Residue swaps in a minibinder against a YwqK family antitoxin

The target was a toxin-antitoxin system YwqK family antitoxin from Bacteroidales.

Target sequence: MKRLTLLLLLVPFLSGAQNNVTEKNGLYLDSNGKPFTGTYQEYFENGQVKSQMEIVQGLLNGQVKVYFPSGELNEIRSYIKGEKSGRWETWNAQGVKVAEANFLNGKKNGKWYVWDEKGTLRYDMTYRMGEKSGTWIIYNDKGLETSRKEY

Starting binder sequence: MELSDFEILELFEALTEELLRRQKELGLDSVSTRPFREGFANPELYRAFKVFAMAFGIDIPISDILE

Computed backbone of the complex, before any changes:
């Protein structure tokens, strides 16, 4: 009688259907020209995953993950119905966090941080609905504040 | 003439916006910052710009990052 065998080998063939996903002007379409829903992946020439995108009804919705060719995580981006939203994070190839950004409804909104490649905070910024806001602080490579400005 | 910290930040913002526009307009996977390297007064300032550009969504080639 039937044996349940875990044949994940067939899953790679199903992901081939994602190769029929096209993007035009920010809208992702399936092979029938209909809005795509699912996970869409792009690859480096070496076959490693370059990016992984969550898509609902043709629009980015959820996370976009971007990788270095070596496989380390480079970026996490968040979208709601095609608009930039939530926390966006960036690391260098050594795993050091170099940026954090925040968006709301497609606009810069909240804290924005930039670190150097050694992990030292260099910029502490705030946006409110696309406009500079609050206290902005600049640091030197030793982590000492050199300037600040109120917006 | 010497720029203040916030004038430098505004310059970084302007350069980053231009790079983003070019990356999108040309359909590039990444955009090198090397053409701007000689325009910076010192290596530390150029390094700061690279970090800032990455933070604002510029896909910088690995060779530029390791530099």
């Amino acid at each position: 009688m039937k044996r349940l065998t875990l044949l994940l080998l067939l899953v790679p063939f199903l992901s081939g259907a994602q190769n029929n996903v096209t993007e035009k002007n920010g809208l992702y379409l399936d092979s029938n020209g209909k809005p795509f829903t699912g996970t869409y992946q792009e690859y480096f020439e070496n076959g490693q995953v370059k990016s992984q995108m969550e898509i609902v009804q043709g629009l980015l919705n959820g996370q976009v993950k971007v990788y270095f060719p070596s496989g380390e995580l480079n970026e996490i981006r968040s979208y709601i119905k095609g608009e930039k939203s939530g926390r966006w994070e960036t690391w260098n190839a050594q795993g050091v966090k170099v940026a954090e950004a925040n968006f709301l409804n497609g606009k810069k909104n909240g804290k924005w941080y930039v670190w150097d490649e050694k992990g030292t905070l260099r910029y502490d910024m705030t946006y409110r609905m696309g406009e500079k806001s609050g206290t902005w602080i600049i640091y030197n490579d030793k982590g000492l504040e050199t300037s600040r400005k109120e917006y | 003439m010497e720029l203040s910290d916030f004038e430098i930040l505004e310059l970084f913002e302007a350069l980053t916006e231009e790079l983003l526009r070019r990356q999108k307009e040309l359909g590039l996977d990444s955009v090198s910052t090397r053409p701007f390297r000689e325009g910076f007064a010192n290596p530390e300032l150029y390094r700061a710009f690279k970090v800032f550009a990455m933070a604002f969504g510029i896909d910088i080639p690995i060779s530029d990052i390791l530099e």

The structures and binding effects described here are model predictions, and none has been tested in the laboratory.

In trial 1, the binder swap F6D was predicted to bind far more weakly than the parent, meaning the best design so far, here the starting sequence. F6, in helix 1, had rested against target W136, I138, S147, R148 and K149, whereas the variant could not be placed reliably. A short, charged aspartate probably could not replace the ring's broad nonpolar surface.

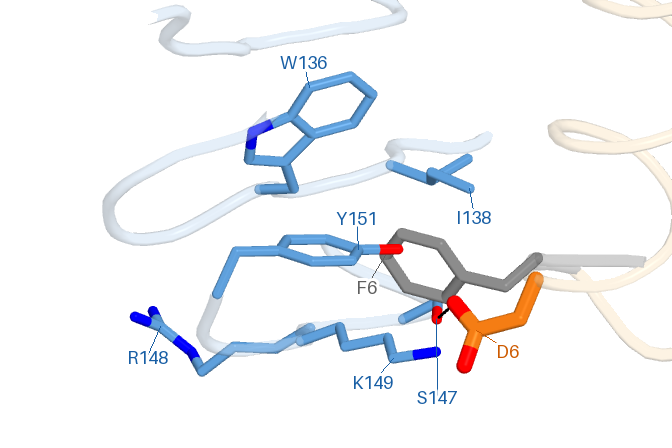
F6D beside target W136, I138, S147, R148 and K149, with the old side chain in gray, the new one in orange and target residues in blue. These views use one predicted model apiece and draw its polar contacts as dashes; a bond that most other predictions lack is treated as absent in the text.

In trial 2, D5T was predicted to bind much more weakly. D5, also in helix 1, had contacted target I138 and hydrogen-bonded to T146 and S147. The variant gave no dependable binding geometry; threonine's short, branched side chain may have been unable to reproduce those bonds.

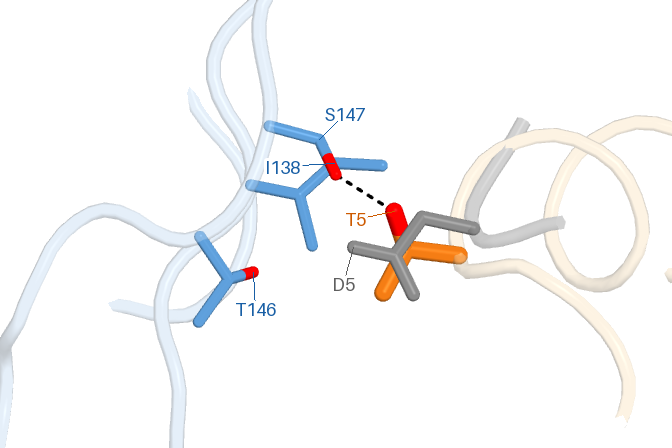
D5T with target I138, T146 and S147.

Trial 3 introduced F6I, and predicted binding was far weaker. The binder's position became uncertain without the ring against target W136, I138 and their neighbors. Because isoleucine is also nonpolar, this suggested that the patch required the size or flat shape of an aromatic group.

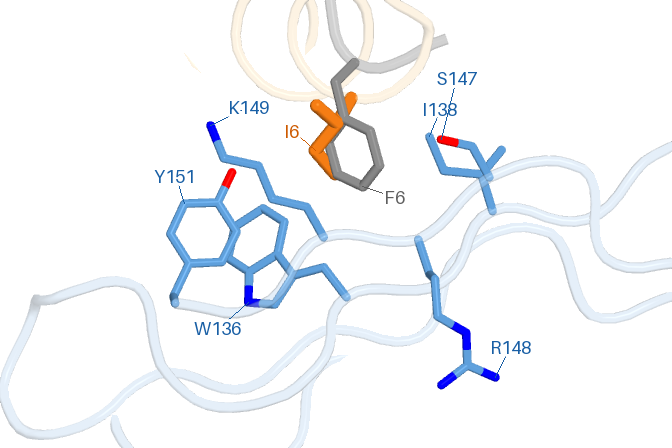
F6I near target W136, I138 and K149.

F6K, in trial 4, was predicted to bind much more weakly and yielded no reliable complex. Lysine lacks the ring that had covered target W136 and I138, and its positive charge may also have been unfavorable near target R148 and K149.

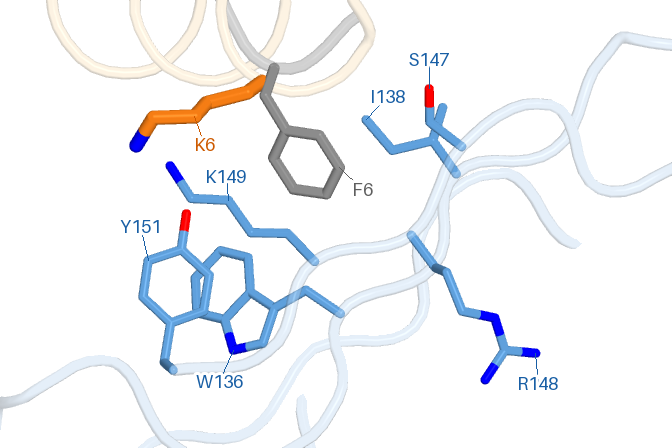
F6K laid onto the parent's pose, near target W136, I138, R148 and K149.

In trial 5, I58V was predicted to bind more tightly and became the parent. Neither residue at this loop position touched the target consistently. Elsewhere, binder F56 gained contact with target V114 and binder D59 was no longer close to the like-charged target E75, while binder A55 and I62 lost contact with target A99 and P69, respectively. The effect was probably indirect, and the contacts did not clearly explain it.

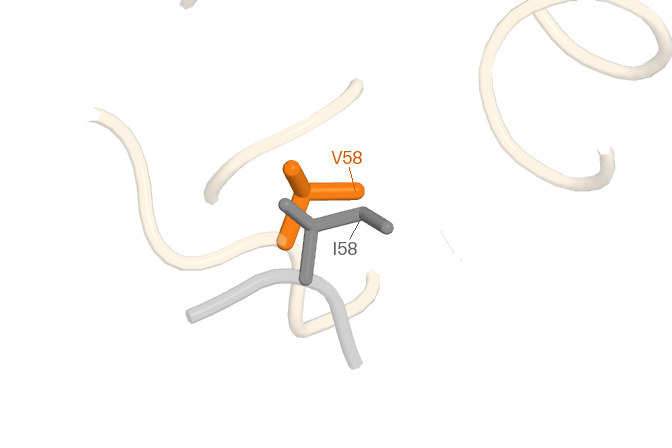
I58V, with no target residue near enough to be drawn.

Trial 6 tested A55M, which was predicted to bind more weakly. A55, in helix 3, had sat against target V114, and the variant's placement was uncertain. The longer methionine may have lacked room in this parent's interface.

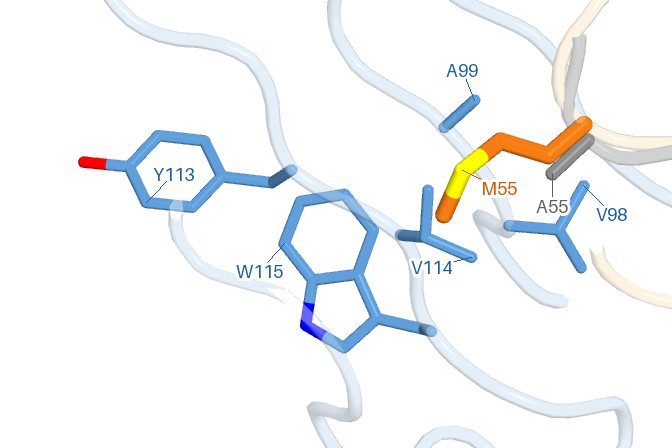
A55M laid onto the parent's pose, near target V98, A99 and V114.

In trial 7, D29E left predicted binding about the same, and the parent was retained. The loop aspartate had only grazed target K50, whereas the longer glutamate formed a salt bridge with it. This and several contact changes elsewhere brought no net benefit, perhaps because charge pairs on flexible loops compete with water.

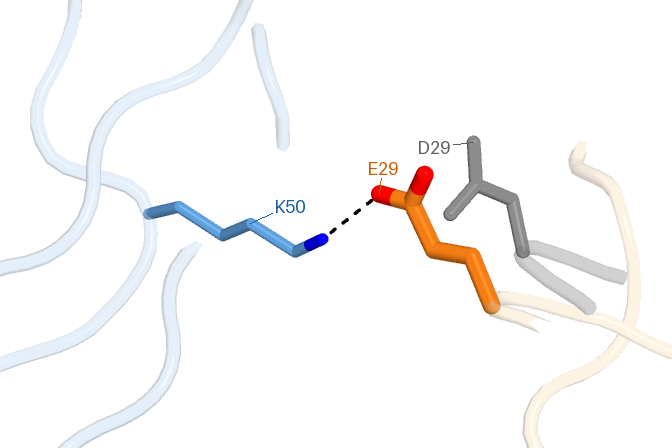
D29E beside target K50.

E17H, in trial 8, was predicted to bind more weakly. Binder E17, in helix 1, had formed a salt bridge with target K108, and no trustworthy arrangement emerged with histidine. Loss of the negative charge facing that lysine was a plausible cause.

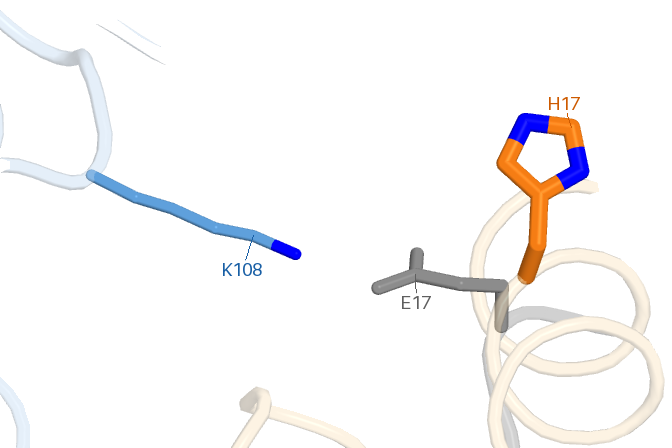
E17H beside target K108.

In trial 9, F56N was predicted to bind far more tightly and joined I58V in the parent. F56, in helix 3, had lain against target W112, V114 and M125. N56 kept the W112 contact, hydrogen-bonded to target K108 and made a backbone hydrogen bond with target K84.

The binder also shifted on the target. Its E44 gained a salt bridge with target R122, and its R47 and V51 settled against target E117 and V98, while its F52 and A55 lost contact with target Y123 and V114. A smaller, polar residue apparently suited the site beside K108 and permitted a better overall fit, although the new bonds and the shift could not be weighed separately.

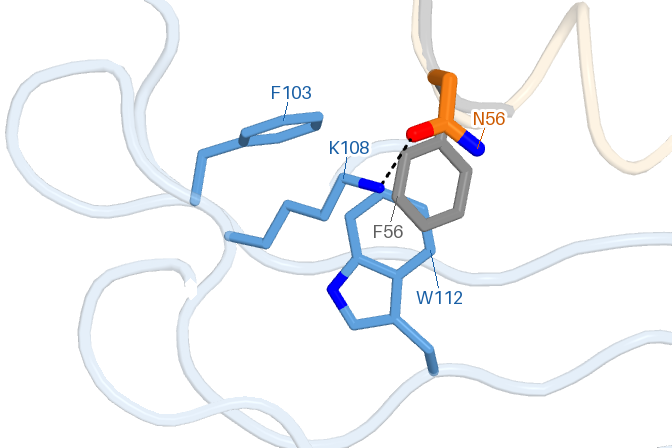
F56N with target F103, K108 and W112, with the old binder laid onto the new pose.

Trial 10, D59E, produced no clear change in predicted binding and was not kept. Both acidic residues at this loop position formed a salt bridge with target R77 while lying near the negatively charged target E75. The extra length presumably left this balance of attraction and repulsion intact.

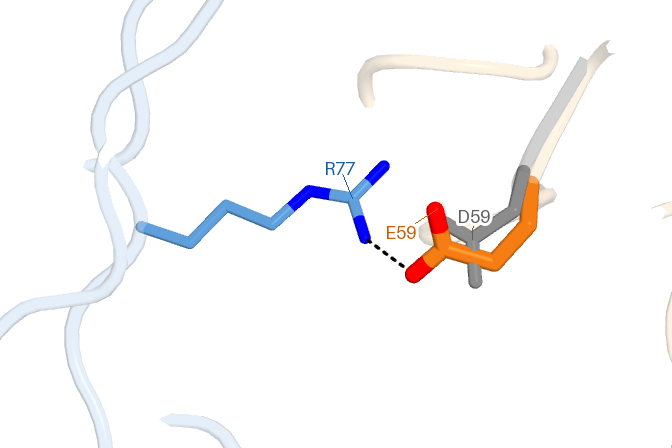
D59E beside target R77.

In trial 11, D5Q was predicted to bind about as tightly as the parent, which was retained. Glutamine preserved the contact with target I138 and the hydrogen bond to T146 but lost the interactions with S147. A negative charge thus seemed unnecessary here if a suitable polar group could still reach the target strand.

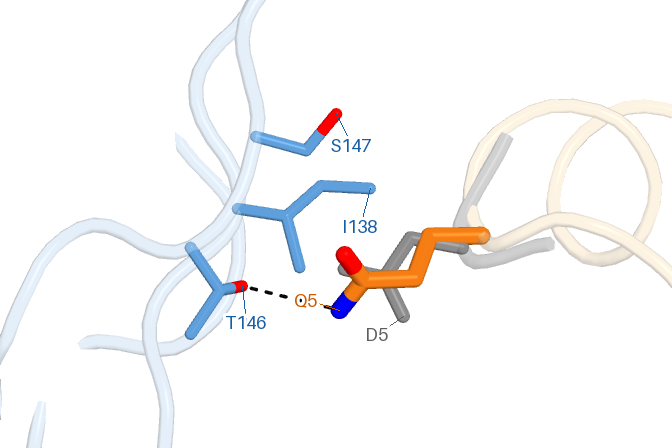
D5Q with target I138, T146 and S147.

L9E, in trial 12, was predicted to bind far more weakly. L9, in helix 1, had nestled among target Y123, M125 and W136, and the variant had no well-defined placement. Burying a carboxylate against this aromatic and nonpolar surface was probably costly.

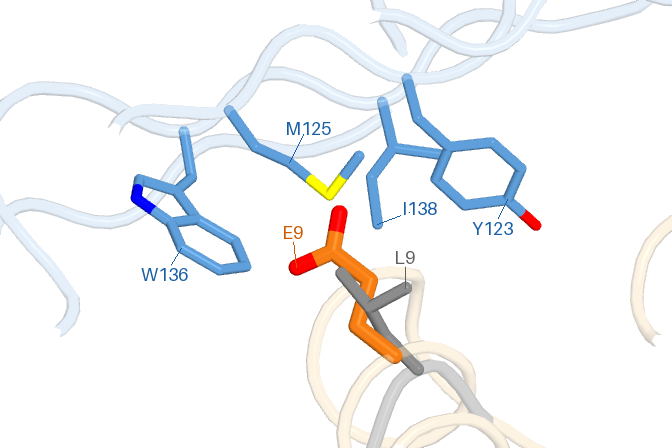
L9E laid onto the parent's pose, near target Y123, M125, W136 and I138.

Trial 13 introduced D5L, and predicted binding was much weaker, with no reliable model of the complex. Leucine might have suited target I138, but its side chain cannot make the hydrogen bonds that D5 had formed with target T146 and S147. The contrast with glutamine pointed to a need for polar bonding.

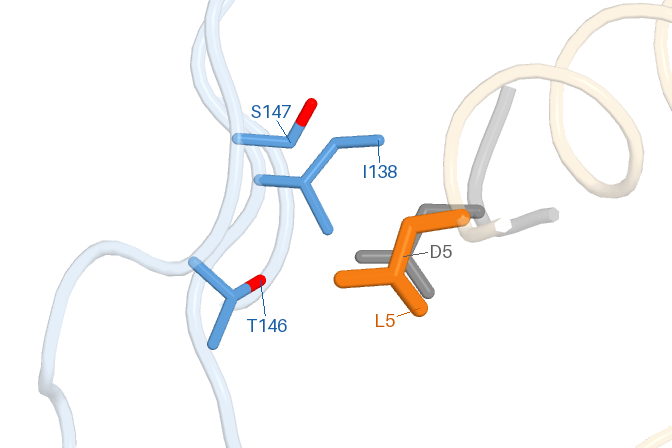
D5L with target I138, T146 and S147.

In trial 14, M54H was predicted to bind far more weakly. M54, in helix 3, had leaned against target E75 and T90, whereas the variant could not be positioned with confidence. A rigid, polar ring may have fitted this surface less well than a flexible methionine.

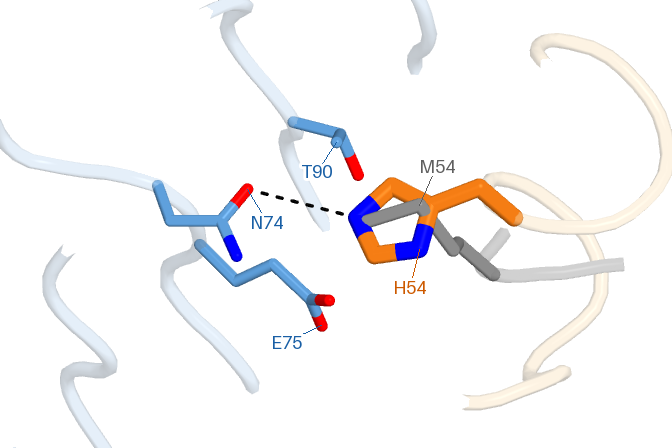
M54H near target N74, E75 and T90.

Trial 15 tested A55M again, now alongside N56, and the variant was predicted to bind more tightly, becoming the parent. A55 had only skimmed target W88, A99, A101, F103 and W112, whereas M55 fitted against A99, A101, W112 and V114. This added nonpolar contact apparently outweighed the loss of a hydrogen bond between binder E13 and target Y127.

The parents in trials 6 and 15 differed only by F56N, so the effect of methionine depended on its neighbor. Removing the bulky ring, with the accompanying shift of the binder, probably opened space that M55 could fill.

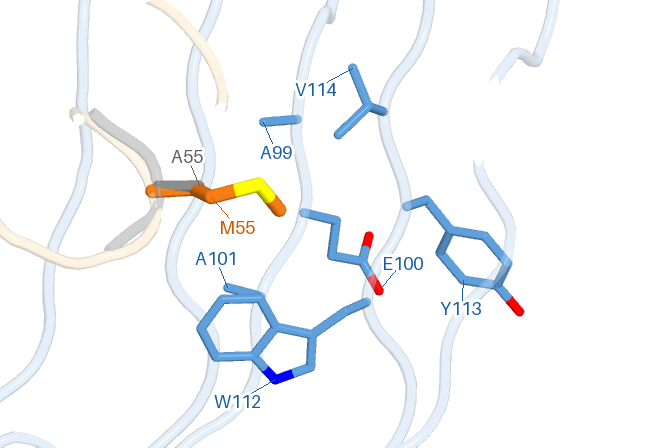
A55M among target A99, A101, W112 and V114.

In trial 16, D5N left predicted binding essentially unchanged and was not carried forward. Asparagine retained the contact with target I138 and the hydrogen bonds to T146 and S147. This supported the inference that bonding geometry mattered more than charge at position 5.

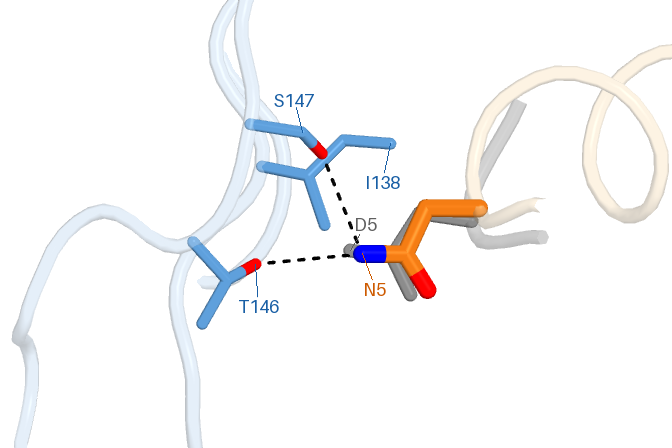
D5N with target I138, T146 and S147.

Trial 17 repeated M54H in the parent carrying M55, and the variant was predicted to bind much more weakly. M54 had contacted target T90 and made a backbone hydrogen bond with target R77; H54 instead touched and hydrogen-bonded to target E75. Backbone hydrogen bonds between binder N56 and target K84, and between binder V58 and target R77, also disappeared. Histidine seemed to gain its local bond at the cost of unseating this stretch of the binder.

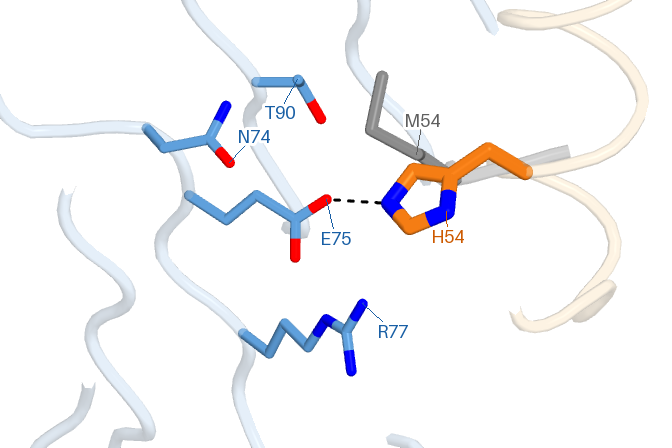
M54H near target N74, E75, R77 and T90.

In trial 18, D59T was predicted to bind about as tightly as the parent and was not adopted. Threonine gave up the salt bridge with target R77, which it only brushed, but also removed the negative charge near target E75. The two effects may have roughly cancelled.

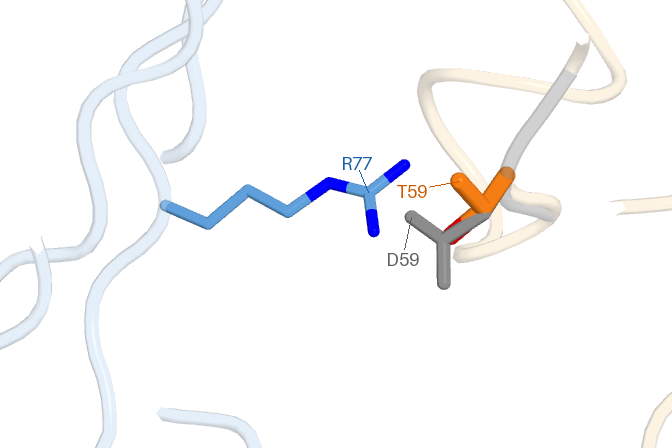
D59T beside target R77.

The best design overall was A55M/F56N/I58V. Its interface was modelled with confidence, and it was predicted to bind far more tightly than the starting design.

Final binder sequence: MELSDFEILELFEALTEELLRRQKELGLDSVSTRPFREGFANPELYRAFKVFAMMNGVDIPISDILE

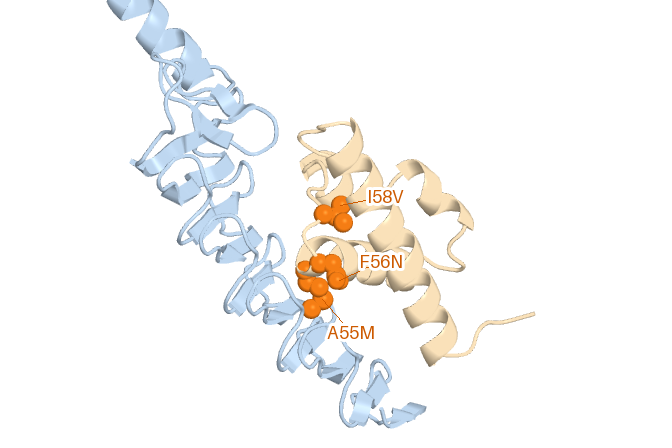
The whole final complex, with the target in pale blue, the binder in pale orange and the side chains of A55M/F56N/I58V as orange spheres.

Taken together, the predictions favored a binder anchored through helices 1 and 3. In helix 1, they favored phenylalanine at position 6 against target W136 and I138, and a nonpolar leucine at position 9 against target Y123, M125 and W136. Position 5 accepted aspartate, asparagine or glutamine, each able to hydrogen-bond to target T146. Glutamate was preferred to histidine at position 17 in the one parent tested.

In helix 3, the predictions favored methionine at position 54 against target T90, and a small polar asparagine at position 56 beside target K108 and W112. With that asparagine in place, they favored methionine at position 55 to reach target A99, A101, W112 and V114. Valine was preferred to isoleucine at loop position 58, while the swaps at loop positions 29 and 59 made little difference, even when a salt bridge was gained or lost. The predictions argued against aspartate, isoleucine or lysine at binder position 6, threonine or leucine at 5, a negative charge at 9, histidine at 54, and methionine at 55 while phenylalanine occupied 56.